The target is the polymerase nucleotidyl transferase domain-containing protein from Thermoprotei.

Target sequence: MGETTAEESWHRIVERVASKLAEALEVEAIIVFGSWARSGGGEWSDVDILVISDNVEDIDILERFKLTAEYRSLGADIFVYTFKELANMLEKGNPLAISALVEGVPVRNSERVKKLAEKAKKRYIRKRRVWIDLYRVKLDNST

Starting minibinder sequence: QPPYYSAEDYIRAHRRIARALAALERGAGPDRERALRETLIYDFMRKYDFSEEEARRAAERAIREFRN

The predicted pose of the binder on its target:
Amino acid sequence: MGETTAEESWHRIVERVASKLAEALEVEAIIVFGSWARSGGGEWSDVDILVISDNVEDIDILERFKLTAEYRSLGADIFVYTFKELANMLEKGNPLAISALVEGVPVRNSERVKKLAEKAKKRYIRKRRVWIDLYRVKLDNST
Amino acid sequence: QPPYYSAEDYIRAHRRIARALAALERGAGPDRERALRETLIYDFMRKYDFSEEEARRAAERAIREFRN
């Protein structure tokens, strides 16, 4: 019976996601993010999980939804991208990528994803609901 | 340029897409399929920065492939 804490519950969700996805993909990184990562979550909070795998390069967005659909019933939203896609999203200022890389909790990581997160933390600062791009501010000053 | 300003907006769009696809798999019927198609078009454009043409193709494909 032993009801677990919210932290123990999301660990089990993340472990199930990682184990199941590893049957089909080479998983490079797993990062928990979103409102749960910022506030510590509650028992009824959904878990937002970024998964990085280059194996999805040839898998379009509908097939990626098929791969991850079953985890929604566990309270997990799974976002699967290649490393190149993640880096491009960060460069374009995509707030999901920024939030995951700046505020996310990596439970599996790689050196290149760690370096991308360090870059993101230097470039973006949160101001309420939005991210400010410090490099764009500097570019304006240079012209 | 994404239409969403926060990660939470992206997460909600992802959930709407996932729910729409699940409803198609459960056999939504023609009237509901039309409403789900509009939801998919909107959220594909906003979340994935698809052109209208790309979003329509993705929505039509989703209906075809997920319909029970």
């Amino acid at each position: 019976m032993g009801e677990t804490t919210a932290e123990e519950s999301w660990h089990r969700i993340v472990e199930r996601v990682a184990s199941k996805l590893a049957e089909a993909l080479e998983v490079e990184a797993i990062i928990v993010f979103g409102s749960w990562a910022r506030s510590g979550g509650g028992e009824w909070s959904d878990v937002d999980i970024l998964v990085i795998s280059d194996n999805v390069e040839d898998i379009d967005i509908l097939e990626r939804f098929k791969l991850t659909a079953e985890y929604r019933s566990l309270g997990a939203d799974i976002f699967v991208y290649t490393f190149k896609e993640l880096a491009n999203m960060l460069e374009k200022g995509n707030p999901l990528a920024i939030s995951a890389l700046v505020e996310g909790v990596p439970v599996r990581n790689s050196e290149r994803v760690k370096k991308l997160a360090e870059k993101a933390k230097k470039r973006y600062i949160r101001k309420r609901r939005v991210w400010i791009d410090l490099y764009r501010v500097k570019l304006d000053n240079s012209t | 340029q994404p239409p969403y300003y926060s990660a939470e907006d992206y997460i909600r769009a992802h959930r709407r897409i996932a729910r729409a696809l699940a409803a198609l798999e459960r056999g939504a019927g023609p009237d509901r399929e039309r409403a789900l198609r509009e939801t998919l078009i909107y959220d594909f454009m906003r979340k994935y920065d698809f052109s209208e043409e790309e979003a329509r193709r993705a929505a039509e494909r989703a209906i075809r492939e997920f319909r029970n």

All structures and binding outcomes here are model predictions, and experiments might show something different.

Trial 1 changes binder Glu8 to Asp and Arg12 to Glu, and predicted binding is essentially unchanged. Both sit in helix 1. The shorter Asp8 keeps the salt bridge to target Arg38, while position 12 has no steady contact with either charge. Either acid appears able to serve at position 8. The starting design remains the current lead.

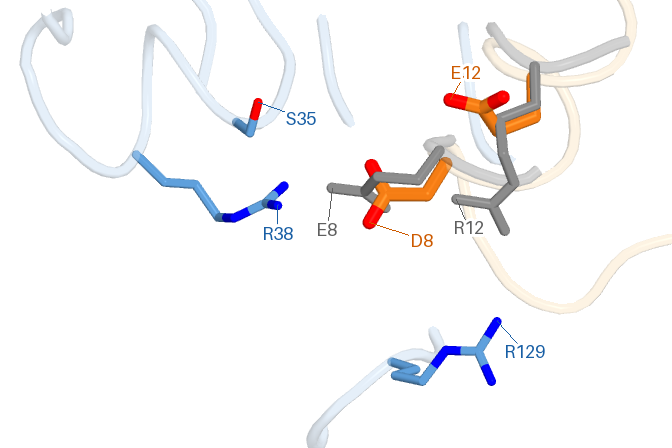
Binder Glu8 to Asp and Arg12 to Glu, with old side chains gray, new ones orange, and target Ser35, Arg38 and Arg129 blue. Only one of the repeated predictions is pictured each time, with dashes for its possible hydrogen bonds; the text counts only contacts that most of the models share.

Trial 2 changes Ala58 to Leu in the binder's helix 3, and computed binding goes up. Alanine only grazes target Leu62, whereas leucine rests against both Ile61 and Leu62. The longer side chain probably helps by covering more of this hydrophobic pair. Elsewhere, binder Ser6 gains contact with target Arg129. This variant becomes the current lead.

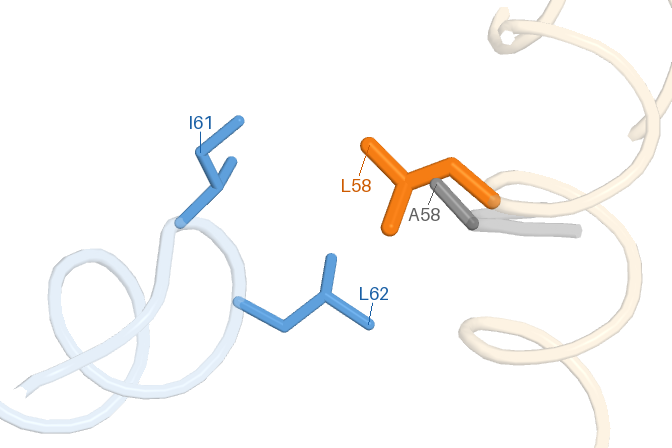
Binder Ala58 to Leu, beside target Ile61 and Leu62.

In trial 3, binder Ile11 to Ser and Ala18 to Arg are predicted to destabilize the complex greatly. Ile11 lies against target Phe33, Asp48 and Phe79, a surface that the small, polar serine hardly reaches. Arg18 gains a salt bridge to target Asp77, but gives up alanine's contact with target Phe65 and brings positive charge against target Arg72. Lost hydrophobic contact and repulsion could both contribute, and neither mutation is kept.

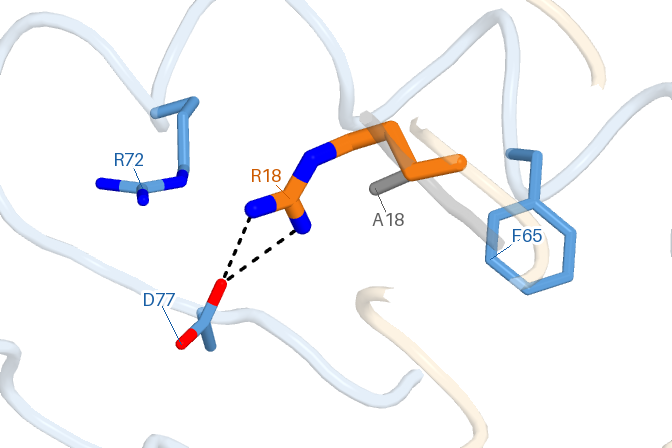
Binder Ala18 to Arg, with target Phe65, Arg72 and Asp77.

Trial 4 pairs binder Arg19 to Gln with Tyr48 to Ala, and predicted binding is sharply reduced. The variant cannot be placed reliably on the target, so its contacts are unknown. In the current lead, Arg19 sits near the like charge of target Arg72, and Tyr48 in helix 2 covers target Ile61. Removing the aromatic ring seems the likelier cause, though the pair does not isolate it.

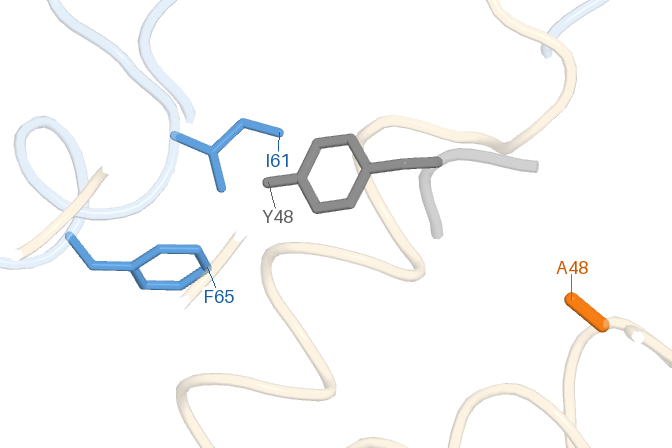
Binder Tyr48 to Ala, overlaid on the earlier pose, with target Ile61 and Phe65.

With binder Tyr10 to Lys and Glu65 to Met in trial 5, predicted binding is improved. Position 10 moves from target Asn94 and Leu96 to Pro95 and Leu96. In helix 3, Glu65 only brushes target Leu62 and Lys66, while methionine settles against Leu62 and Glu63. An uncharged, flexible chain plausibly suits a leucine flanked by an acid, although either mutation could supply the gain. Both enter the current lead.

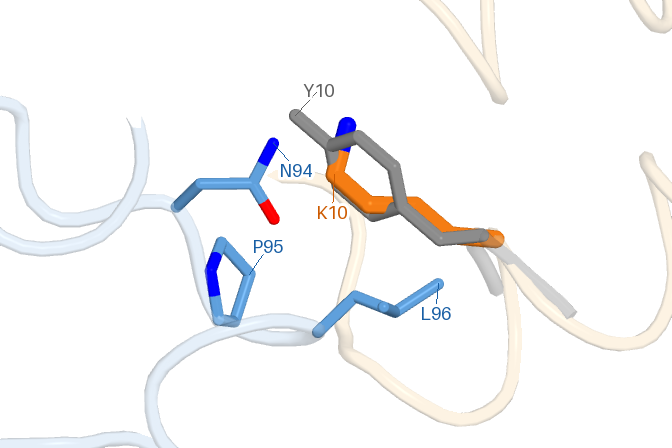
Binder Tyr10 to Lys, beside target Asn94, Pro95 and Leu96.

Trial 6 makes binder Ala7 to Trp and Ile11 to Phe, and computed binding goes down steeply. Trp7 keeps the contact with target Pro95 and adds Arg38. Phe11 holds target Phe33 but trades Asp48 and Phe79 for Leu96. Binder Glu8 loses its salt bridge and binder His14 its hydrogen bond to the target backbone, suggesting that the added bulk disturbs the seating of helix 1.

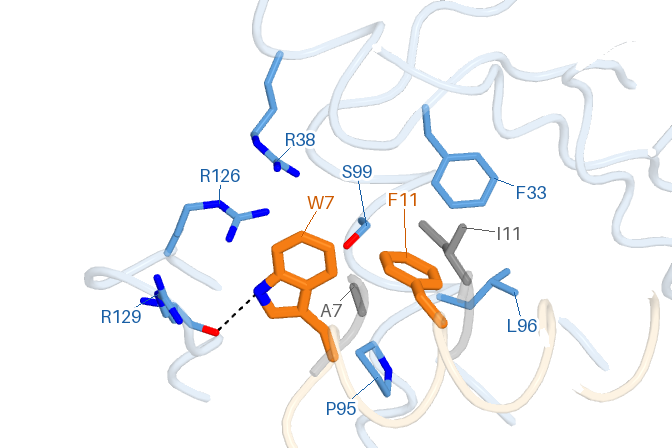
Binder Ala7 to Trp and Ile11 to Phe, with target residues including Phe33, Arg38, Pro95 and Leu96.

Binder Leu21 to Phe and Glu25 to Lys, in trial 7, are predicted to destabilize the complex. Leu21 touches target Phe65, and the phenylalanine extends this to Leu62 and Lys66. However, binder Phe66 loses its own contact with target Leu62, so the two binder rings may compete for space. Lys25 also gives up the faint, possibly favorable contact between the glutamate and target Lys66.

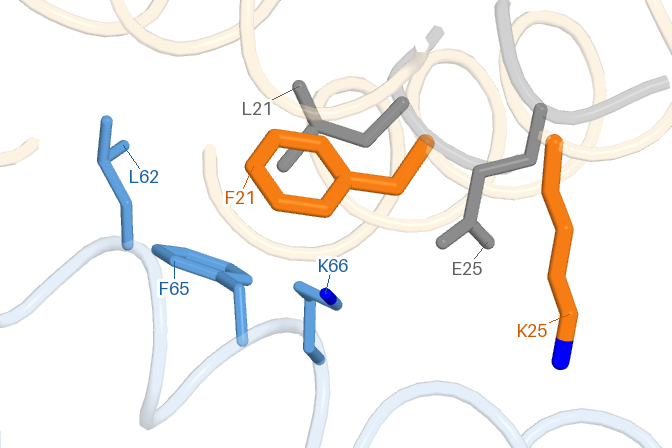
Binder Leu21 to Phe and Glu25 to Lys, near target Leu62, Phe65 and Lys66.

Trial 8 changes binder Tyr5 to Ile and Glu25 to Tyr, and predicted binding is greatly reduced. The old residues only skim target Pro95 and Lys66, respectively, and neither replacement finds a steady partner. The binder shifts, and its Ala7, Lys10 and Ile11 lose contact with target Pro95, Leu96 and Phe33. The faint original contacts do not explain so large an effect.

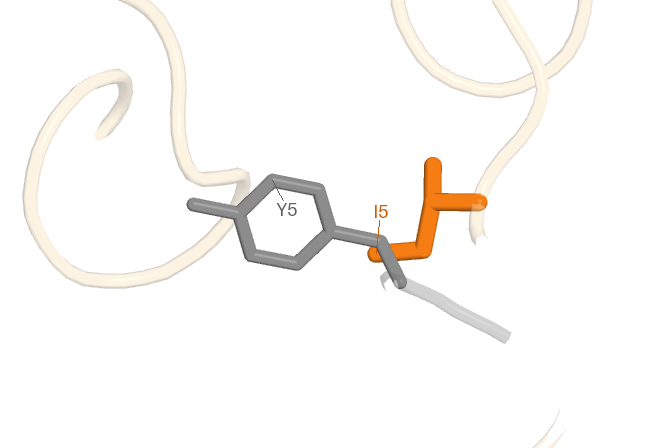
Binder Tyr5 to Ile, with the old binder overlaid on the new pose and no target residue close enough to draw.

In trial 9, binder Tyr48 to Phe and Phe66 to Met send computed binding far down. Phe48 still covers target Ile61, while Met66 keeps target Lys66 but loses the ring's contact with Leu62. Thinner coverage of that leucine is a plausible cause, but a role for the missing tyrosine hydroxyl cannot be excluded.

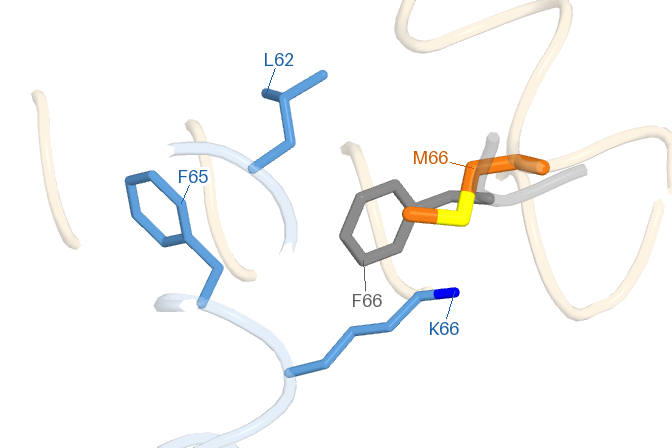
Binder Phe66 to Met, with target Leu62, Phe65 and Lys66.

Trial 10 combines binder Ala7 to Glu with Ile11 to Trp, and predicted binding is reduced. Glu7 adds a hydrogen bond to target Asn94, and Trp11 spreads over target Phe33, Phe79, Pro95 and Leu96. The pose shifts, binder Lys10 loses the latter two, and binder Glu8 loses its salt bridge. The large indole seems to gain its contacts at its neighbors' expense.

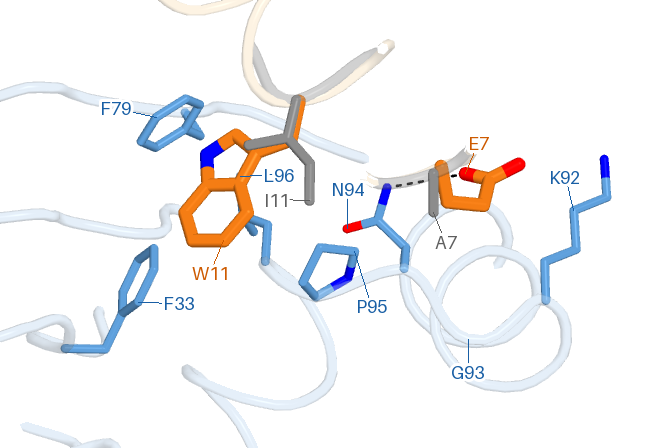
Binder Ala7 to Glu and Ile11 to Trp, with the old binder overlaid on the new pose, near target Phe33, Phe79, Asn94, Pro95 and Leu96.

Trial 11, binder His14 to Phe with Met65 to Leu, is predicted to destabilize the complex severely. His14 lies against target Phe65 and Phe79 and hydrogen-bonds to the backbone of target Ile78. Phenylalanine keeps the aromatic contacts but cannot make that bond, which may account for the loss. Leu65 stays on target Leu62 and exchanges Glu63 for Lys66, seemingly the milder change.

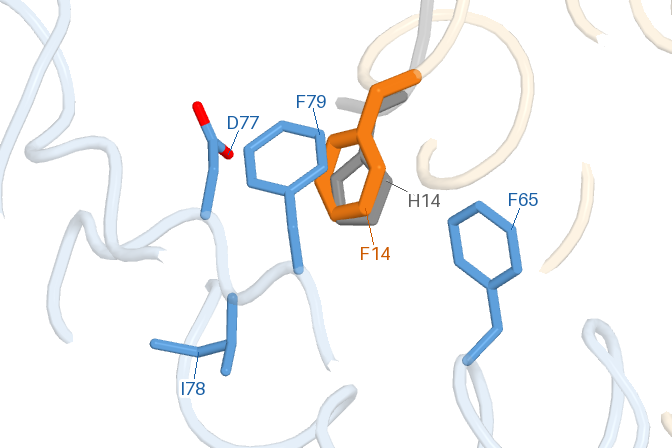
Binder His14 to Phe, among target Phe65, Asp77, Ile78 and Phe79.

Trial 12 makes binder Phe44 to Gly and Met65 to Tyr, and computed binding goes down sharply. Both original residues contact target Leu62, and the variant has no dependable pose for comparison. Glycine removes a hydrophobic ring and may loosen helix 2, while tyrosine may fit poorly in methionine's place.

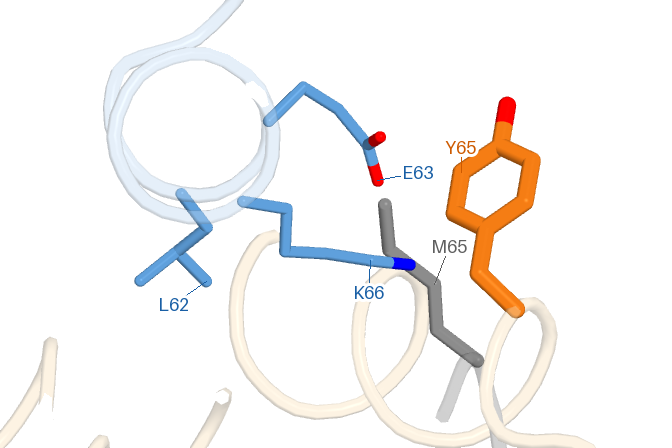
Binder Met65 to Tyr, with target Leu62, Glu63 and Lys66.

Trial 13 changes only Ile17 to Leu in the binder's helix 1, and predicted binding is reduced. Both isomers lie against target Phe65, and binder Phe50 even regains a contact with target Ile61. The contacts do not explain the result, though the branching of isoleucine may fit better here.

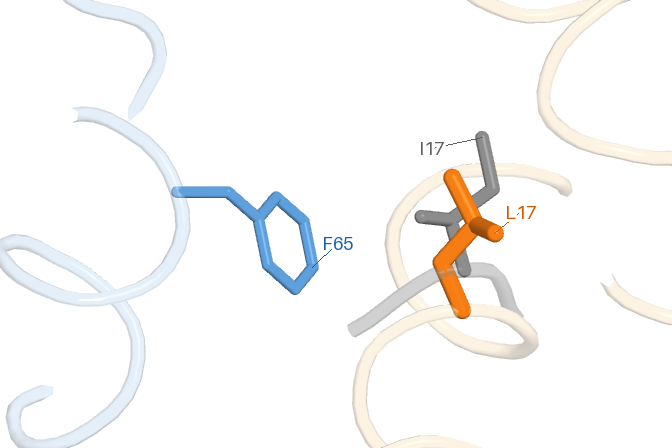
Binder Ile17 to Leu, beside target Phe65.

With binder Ala7 to Val and Met65 to Glu in trial 14, computed binding goes down. Val7 leaves target Pro95 for Arg126, Arg129, Val130 and Trp131, and the binder's N-terminus picks up new contacts. Meanwhile Glu65 scarcely reaches target Leu62, and binder His14 loses its bond to the target backbone. The gains at the edge apparently fail to offset these losses.

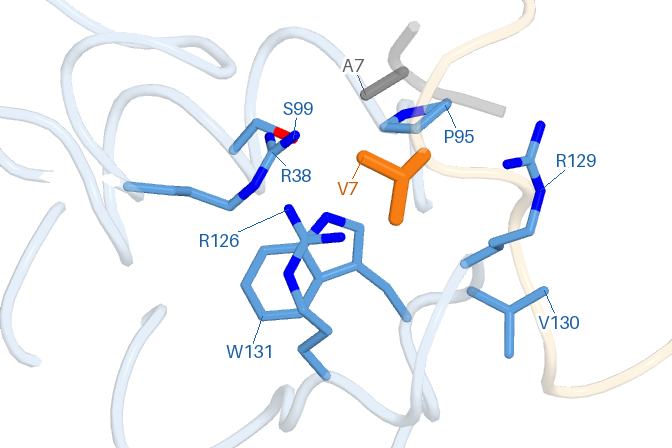
Binder Ala7 to Val, with target residues including Pro95, Arg126, Arg129, Val130 and Trp131.

Binder Ala7 to Leu and Arg15 to Leu, in trial 15, are predicted to destabilize the complex strongly. Leu15 still touches target Asp77 but cannot replace arginine's salt bridges to Asp48 and Asp77. Leu7 moves from target Pro95 to Phe33 and Leu96, which binder Ile11 and Lys10 respectively lose. Lost charge pairing and crowding are both plausible causes.

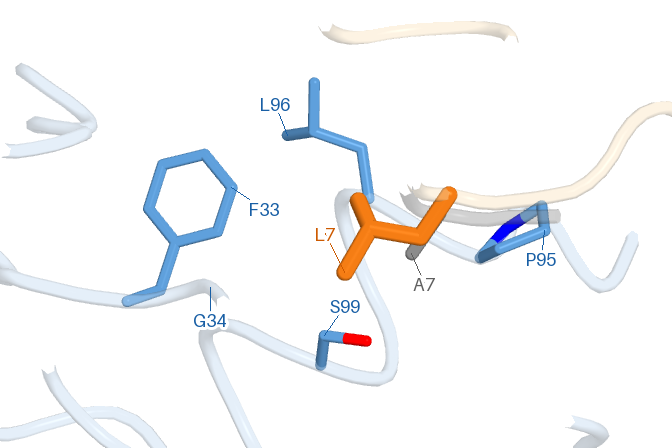
Binder Ala7 to Leu, with target Phe33, Gly34, Pro95, Leu96 and Ser99.

Trial 16 applies binder Lys47 to Leu and Ser51 to Thr to the current lead from trial 5, and computed binding goes up. Lys47 in helix 2 rests on target Phe65, whereas leucine lightly touches Phe65, Phe79 and Leu96. Loop position 51 has no steady contact before or after. Binder Ser6 and His14 gain hydrogen bonds to target Arg129 and Asp77, respectively. Removing a charge from hydrophobic surroundings may help, but neither mutation is tested alone. Both join the current lead.

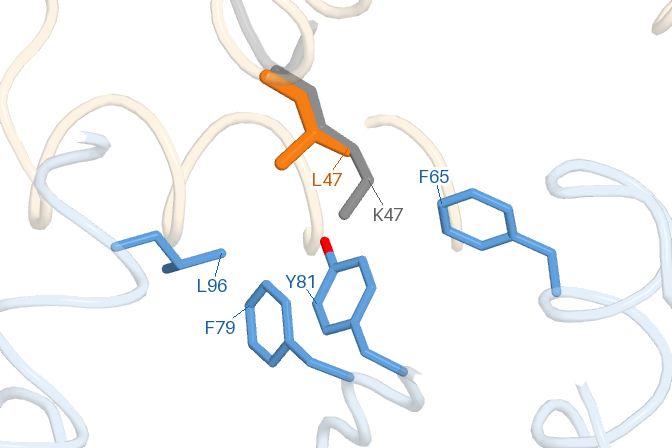
Binder Lys47 to Leu, near target Phe65, Phe79, Tyr81 and Leu96.

Trial 17 makes binder Met65 to Leu alone, and predicted binding is about the same. Methionine now touches target Leu62, Glu63 and Lys66, and leucine retains Leu62 and Lys66, so either hydrophobic chain seems adequate. This points to His14 to Phe as the main liability in trial 11, although the backgrounds differ a little. The current lead keeps methionine.

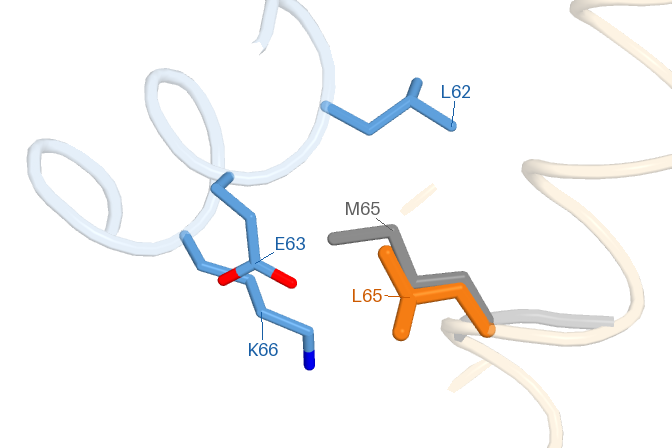
Binder Met65 to Leu, with target Leu62, Glu63 and Lys66.

The best design overall comes from trial 16, with predicted binding greatly improved over the start. It carries Tyr10 to Lys, Lys47 to Leu, Ser51 to Thr, Ala58 to Leu and Glu65 to Met.

Final sequence: QPPYYSAEDKIRAHRRIARALAALERGAGPDRERALRETLIYDFMRLYDFTEEEARRLAERAIRMFRN

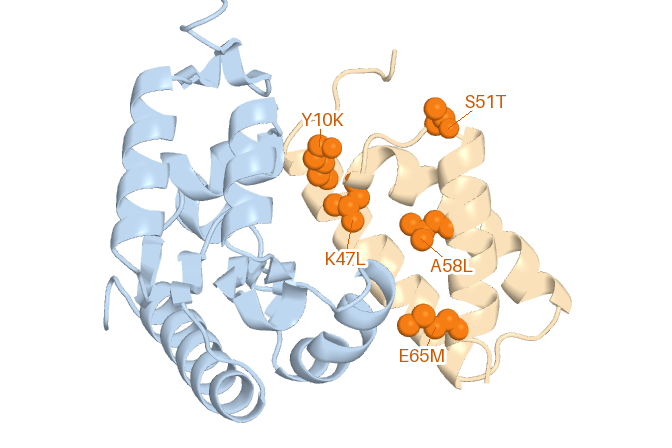
The whole final complex, with the target pale blue, the binder pale orange and side chains that differ from the start as orange spheres.

The predictions favor a binder that surrounds target Ile61 and Leu62 with hydrophobic side chains from helices 2 and 3: Phe44, Tyr48, Leu58, Phe66, and Met or Leu at position 65. Leu58 is the only gain traced to a single mutation. Nearby, binder Arg61 pairs with target Asp60.

Along helix 1, they favor close fit and matched polarity. Binder Ile11 covers target Phe33 and Phe79, while binder Ile17, Ala18 and Leu21 gather around target Phe65. Binder His14 supplies both a ring and hydrogen bonds, Arg15 meets target Asp48 and Asp77, and an acid at binder position 8 faces target Arg38. Binder Lys10, Leu47 and Thr51 are worth keeping, though each arrives as half of a pair.

The predictions weigh against enlarging binder Ala7, making Ile11 aromatic or small and polar, removing the polar groups of His14 or Arg15, and thinning the cover over target Ile61 and Leu62. Most of these cautions rest on paired mutations. Across them, extra contacts tend not to improve computed binding when they displace established ones.